Biochemist: What surface does this 73-residue minibinder cover on its target, a YopX protein domain-containing protein?

Target sequence: MDDNLKFRKWDKQAKTMSDVEVLDLRPGQTYTDNPVIMQSTGLRDVNSKEIYEGDILCTPTHYQVIMSDIDRWMDEFFEVKYSSQYGGFIVLPSNEYLSEGLYAGYDKDGFYHEYPKIVGNIYQNSELIDYV

Starting binder: SPDERYHVLETIKMIRPARNVQEVVDIIGDAVSKYPDLFAGIAGRIGELIAKYANDKDALAEKLIELLKELLQ

This is the structural model for those sequences.
């Protein structure tokens, strides 16, 4: 298990995502270089890609309602976020622990879902997240 | 609560692609059955909308989504 902290950064001005190699805290550094820093969760998606804070997960879900003609697959999109309230990484909007959703099977509403996969992040793919 | 918001959002998401009035009724009925306390305050209004728009899926879905959004306020 890799115990090292890993980070990536989003450069708001350049609109680029990159790995964090060196965090320079020395006095005199320019403030124009104030990126958004995202921590690795230490968990992986269905394709063994490492999941970071701010990633968007796609979870294909089978909606089948008892005694109904409803039988269709829909893609569910979740944002990965660190929560101090929960003491760990969760997904929005469900507010469930990330680690507890990394499976293929029935959810608590009785709908079957496939193993989540990373499809983007909230900075480059914000159109995938629509809570209202 | 955050869990309650999620279930309301999911109900709205399921209603949008509904193909007919019966699917809308099935979706909202399933939601109310699973989370009766969450929907208790609007259950009468749900029933009124179903009765009023029984032959108009788009109007029923639109009005139910508007009503469900009140729970998100």
């Amino acid at each position: 298990m890799d115990d090292n902290l890993k980070f990536r950064k989003w450069d708001k001005q350049a609109k680029t995502m990159s790995d964090v190699e060196v965090l320079d805290l020395r006095p005199g550094q320019t403030y124009t270089d104030n990126p958004v820093i995202m921590q690795s969760t230490g968990l992986r998606d269905v394709n063994s890609k490492e999941i970071y804070e701010g990633d968007i997960l796609c979870t294909p879900t089978h909606y089948q309602v008892i005694m109904s003609d409803i039988d269709r697959w829909m893609d569910e999109f979740f944002e990965v976020k660190y929560s101090s309230q929960y003491g760990g990484f969760i997904v929005l909007p469900s507010n469930e622990y990330l680690s507890e959703g990394l499976y293929a099977g029935y959810d608590k509403d009785g709908f079957y879902h496939e193993y989540p996969k990373i499809v983007g992040n909230i900075y480059q793919n914000s159109e995938l997240i629509d809570y209202v | 609560s955050p869990d309650e918001r999620y279930h309301v959002l999911e109900t709205i998401k399921m209603i949008r692609p509904a193909r007919n009035v019966q699917e809308v009724v099935d979706i909202i009925g399933d939601a109310v059955s699973k989370y009766p306390d969450l929907f208790a305050g609007i259950a009468g209004r749900i029933g009124e909308l179903i009765a009023k728009y029984a032959n108009d899926k788009d109007a029923l879905a639109e009005k139910l989504i508007e009503l469900l959004k009140e729970l998100l306020q």

Structural biologist: Its first two helices lie across strands and loops, where the target's Y63, I70 and M74 offer packing surfaces among charged residues such as R72, E76 and D109. All structures and binding effects here are computed, not measured. Each round alters the parent, the best design so far.

Biochemist: Binder E23, in helix 2, touches target I70 and forms a salt bridge with R72. What does E23->F do?

Structural biologist: Predicted binding is far weaker, so E23 stays. No reliable pose emerges, but losing the charge pair is a plausible cause.

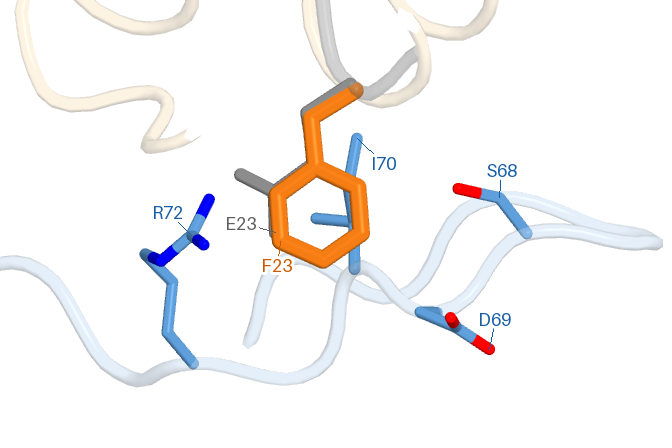
E23->F, overlaid on the parent's pose, with the old side chain gray, the new one orange and target S68, D69, I70 and R72 blue. Throughout, dashed lines are the polar contacts of just the one model drawn; a bond that most other predictions lack is treated as absent in the text.

Biochemist: In helix 1, binder Y6 rests against target F78, P93 and S94. What about Y6->R?

Structural biologist: Predicted binding is stronger, making this the parent. Arginine forms salt bridges with target E96, D107 and D109. Its charge or its flexibility may suit this acidic patch.

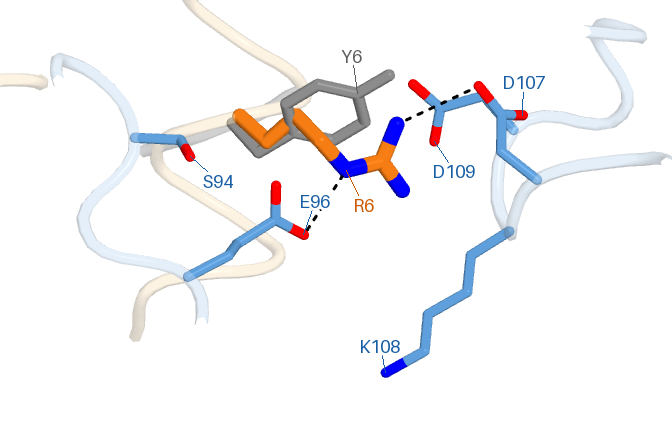
Y6->R near target E96, D107 and D109, with the old binder overlaid on the new pose.

Biochemist: And E10->R? Binder E10 touches target Y63, close to the acidic E76, D107 and D109.

Structural biologist: That strengthens predicted binding and is kept. Arginine pairs with those acids and lies against target Y63 and F111, probably turning repulsion into attraction.

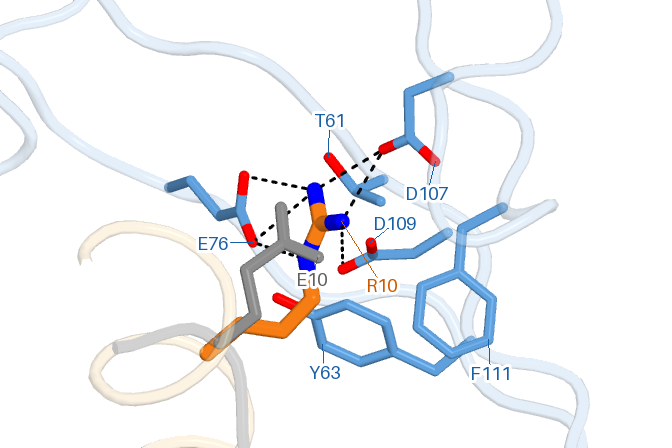
E10->R among target Y63, E76, D107, D109 and F111.

Biochemist: Binder R6 now pairs with target E76 and E96 and touches F78 and S94. How does R6->E fare?

Structural biologist: Predicted binding weakens, so arginine remains. Glutamate still touches target S94 and E96, but E76 and E96 likely repel it.

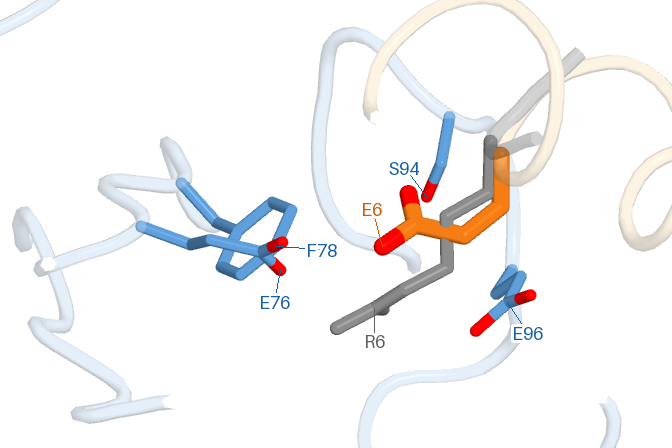
R6->E beside target E76, F78, S94 and E96.

Biochemist: Further along helix 1, binder P17 contacts target M74. What follows from P17->M?

Structural biologist: Stronger predicted binding, and a new parent. Methionine also contacts target M74, now joined by binder M14. It may fit this nonpolar spot better, or suit the helix better than proline.

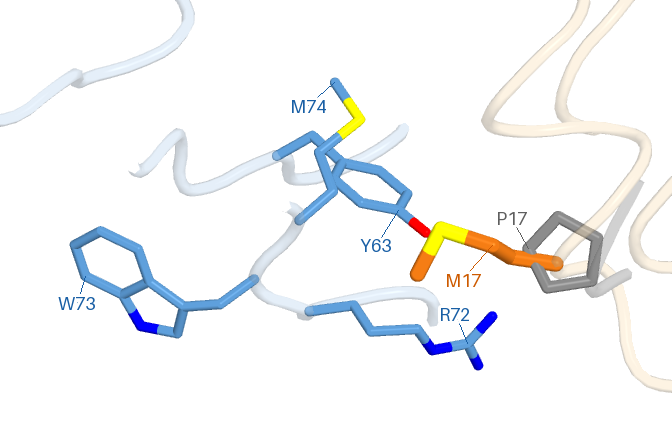
P17->M near target Y63, R72, W73 and M74.

Biochemist: Binder D3 pairs with target K108 but sits near the acidic E96. What about D3->S?

Structural biologist: Predicted binding is about the same, and D3 stays. Serine hydrogen-bonds to target K108; losing both an attraction and a repulsion may even out.

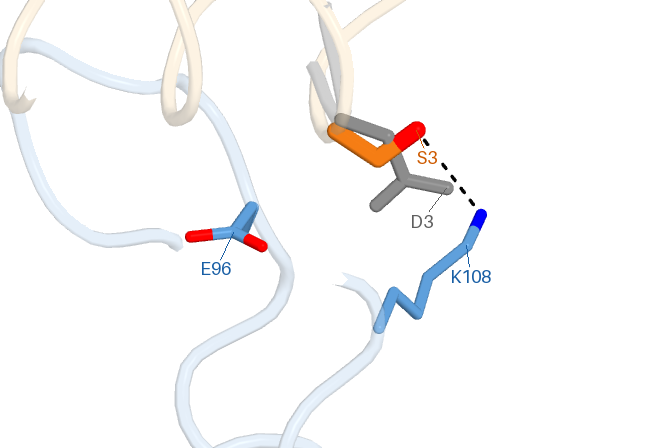
D3->S with target E96 and K108.

Biochemist: In a binder loop, Y35 hydrogen-bonds to target D109. What does Y35->R do?

Structural biologist: It leaves predicted binding essentially unchanged, so the parent stands. Arginine gains a salt bridge to target D109, perhaps offset because it nears target K108 and binder R10 loses its own bridge to D109.

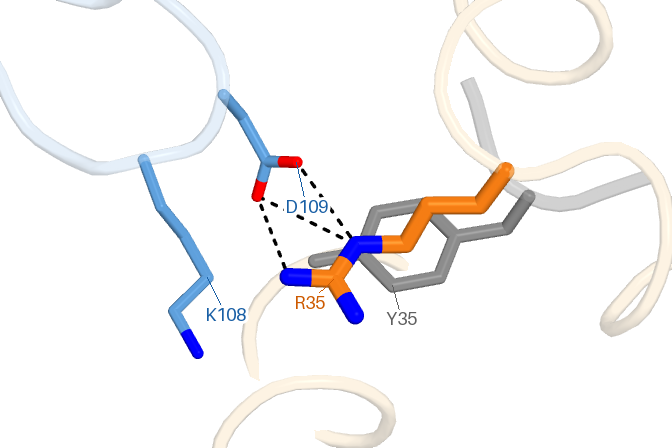
Y35->R beside target K108 and D109.

Biochemist: Binder R5 hydrogen-bonds to the backbone of target P93 and touches S94. And R5->H?

Structural biologist: Predicted binding is weaker, so R5 is retained. Histidine makes the same contacts, which leaves the loss unexplained.

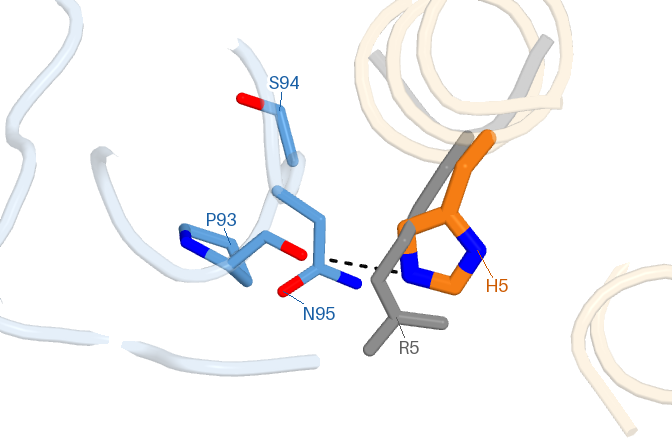
R5->H near target P93, S94 and N95.

Biochemist: With binder R6 bridging to target E76 and E96, what happens on reverting it, R6->Y?

Structural biologist: Binding is predicted to weaken, and R6 stays. Tyrosine hydrogen-bonds to target E76 and rests on F78, P93 and S94. Its ring may unsettle neighbours, since binder R5 loses its bond to target P93 and binder P2 leaves target E96.

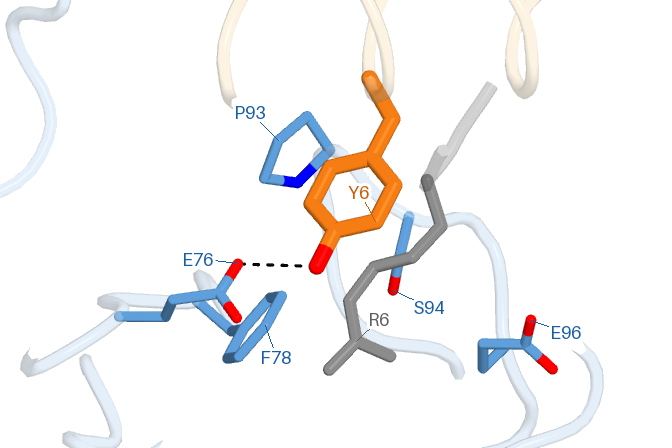
R6->Y among target E76, F78, P93, S94 and E96.

Biochemist: This round combines H7->F, M14->A and Y35->R. Binder H7 and Y35 hydrogen-bond to target D109, while binder M14 touches target Y63, M74 and F111. The result?

Structural biologist: Together they give stronger predicted binding, and all carry forward. Binder F7 leans on target D109, binder R35 pairs with that acid, and the alanine still touches target Y63 and M74. A smaller residue may let the helices settle, as binder R10 and I27 now reach target Y63, but no single change can take the credit.

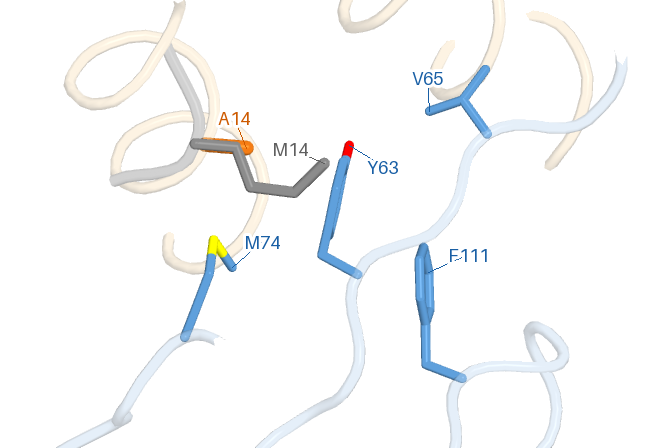
M14->A with target Y63, V65, M74 and F111.

Biochemist: What about F7->M, E23->W and R35->M together? Binder F7 and R35 contact target D109, and binder E23 meets target I70 and R72.

Structural biologist: Predicted binding is weaker, so none is kept. Binder M7 touches target D109, which binder M35 only grazes. Tryptophan hydrogen-bonds to target D69 and covers I70 and R72. The salt bridges lost from binder positions 23 and 35 may matter, though the effects cannot be separated.

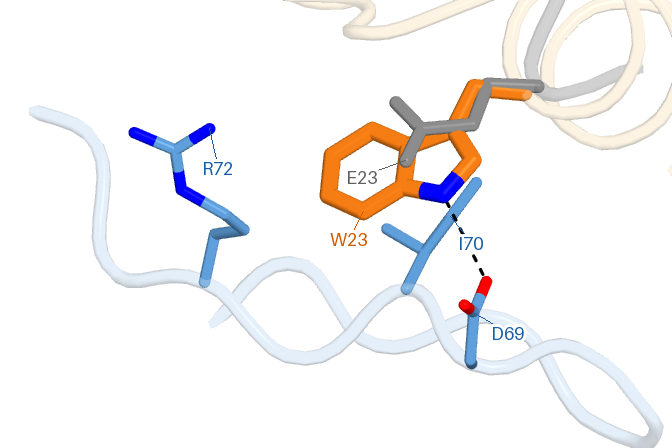
E23->W beside target D69, I70 and R72.

Biochemist: In this parent, R6 touches target S94 and pairs with E96. How does R6->M compare?

Structural biologist: Predicted binding holds about level, and R6 remains. Methionine fits against target F78, S94 and E96, suggesting that a long, flexible chain can serve here without a charge.

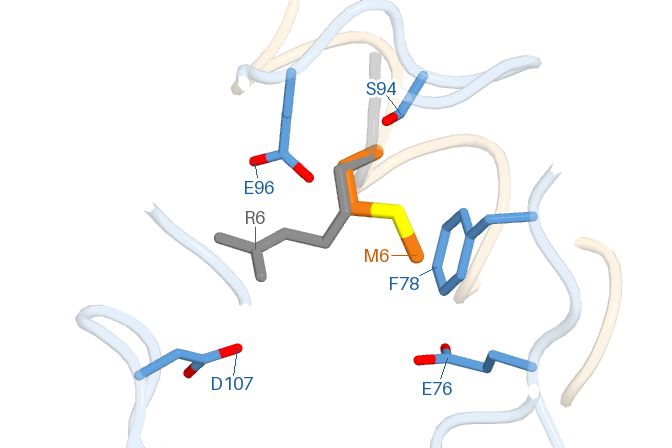
R6->M near target F78, S94 and E96.

Biochemist: Binder A14 sits against target Y63 and M74. What does A14->Y do?

Structural biologist: It makes predicted binding much weaker, so alanine stays. Tyrosine keeps those contacts and hydrogen-bonds to target E76, but binder R10 leaves target Y63 and binder M17 loses its backbone hydrogen bond to target R72. The ring probably crowds the interface.

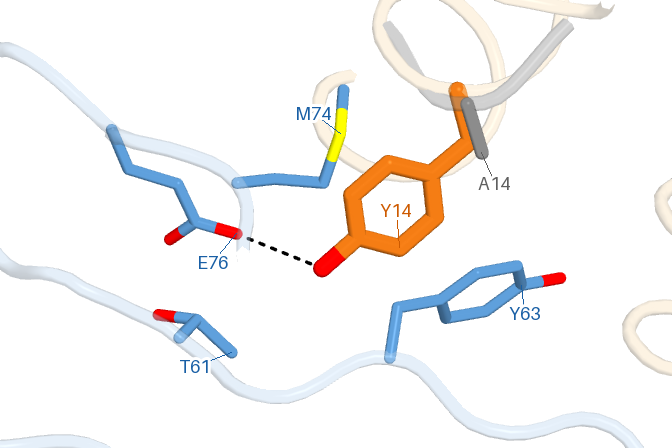
A14->Y among target T61, Y63, M74 and E76.

Biochemist: And P2->T, I12->F and E23->R together? Binder P2 touches target N95 and E96, binder I12 grazes target V132, and binder E23 pairs with target R72.

Structural biologist: Predicted binding is far weaker, and the parent stands. There is no trustworthy pose to inspect. Placing arginine by target R72 could cause repulsion, but the other changes may contribute.

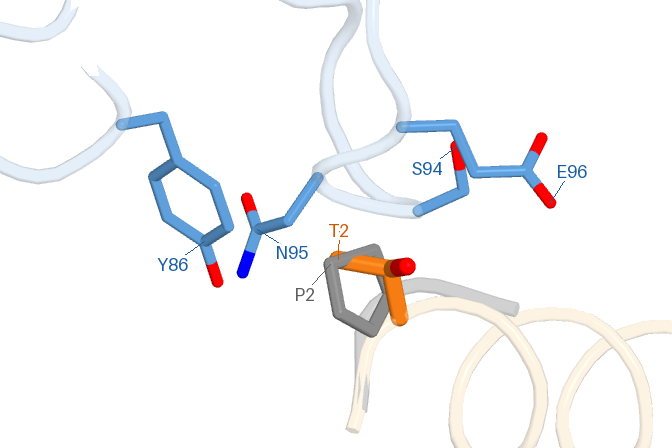
P2->T near target Y86, S94, N95 and E96.

Biochemist: What does R6->Y do in the current parent, where arginine contacts target S94 and E96?

Structural biologist: Weaker binding is predicted again, so R6 stays. Tyrosine bonds to target E76 and meets F78, P93 and S94, while binder P2 and R5 lose contacts as before. That again suggests the rigid ring disturbs its neighbours.

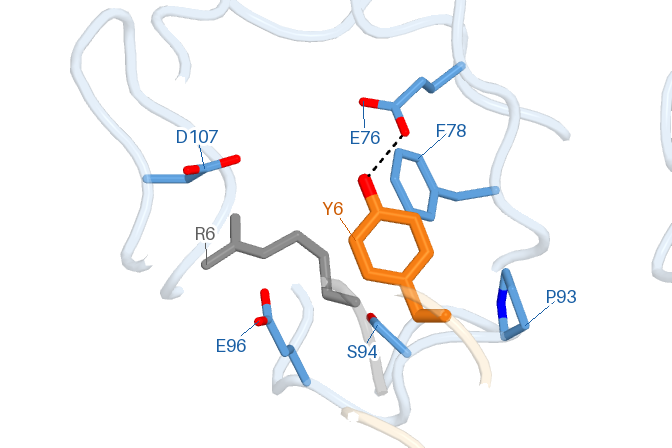
R6->Y with target E76, F78, P93, S94 and E96.

Biochemist: Binder P2 lies against target N95 and E96. What about P2->K?

Structural biologist: There is no appreciable shift in predicted binding, and proline stays. Lysine keeps both contacts and reaches target Y86, apparently to little benefit.

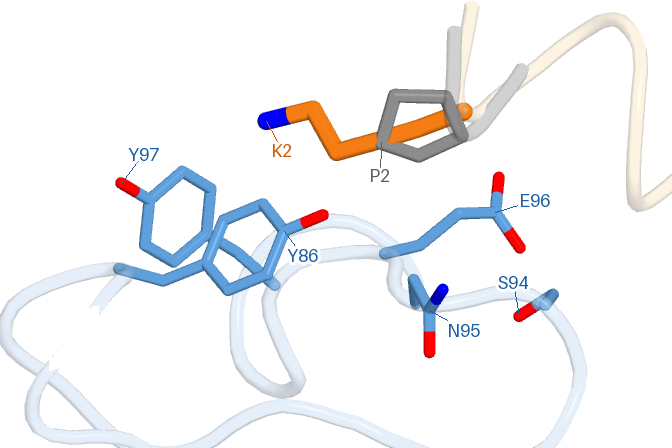
P2->K beside target Y86, N95 and E96.

Biochemist: In helix 2, binder D30 touches target V65. How does D30->I fare?

Structural biologist: Predicted binding is much the same, so D30 remains. Isoleucine also touches target V65, suggesting this contact does not need a nonpolar partner.

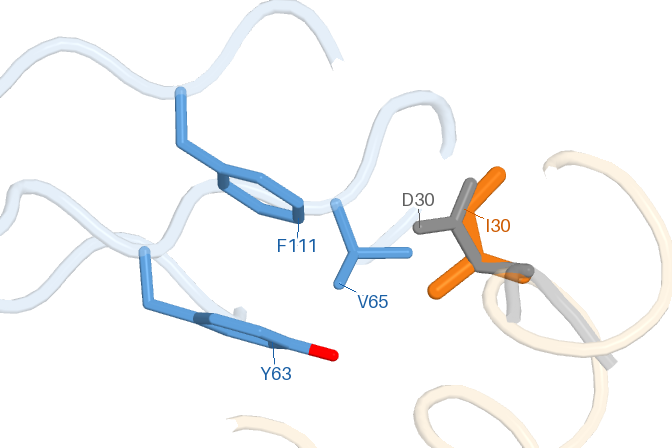
D30->I near target Y63, V65 and F111.

Biochemist: Which design comes out best overall?

Structural biologist: The one carrying Y6->R, H7->F, E10->R, M14->A, P17->M and Y35->R: SPDERRFVLRTIKAIRMARNVQEVVDIIGDAVSKRPDLFAGIAGRIGELIAKYANDKDALAEKLIELLKELLQ

Its predicted binding is far stronger than the starting binder's, and its interface is modelled with confidence.

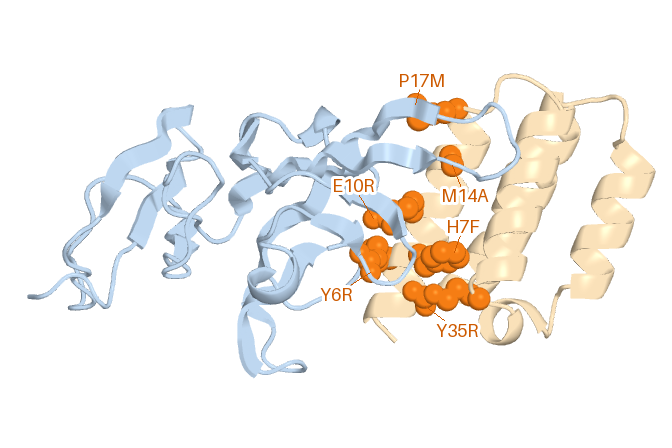
The final complex, with the target pale blue, the binder pale orange and side chains that differ from the start as orange spheres.

Biochemist: So what does this target want from a binder?

Structural biologist: The predictions favor a first helix that suits the target's acids, with arginine at binder position 10 facing target E76 and D107. Binder position 6 does best with arginine or methionine, both long and flexible, and position 5 prefers arginine to histidine. Against target M74, they favor methionine at binder position 17 and accommodate alanine at 14, though its benefit appears only alongside F7 and R35. In helix 2, they favor glutamate at 23, paired with target R72.

Binder positions 2, 3, 30 and 35 tolerate the single changes tried. The predictions argue against glutamate at 6 or 10, tyrosine at 6 or 14, and giving up the acid at 23.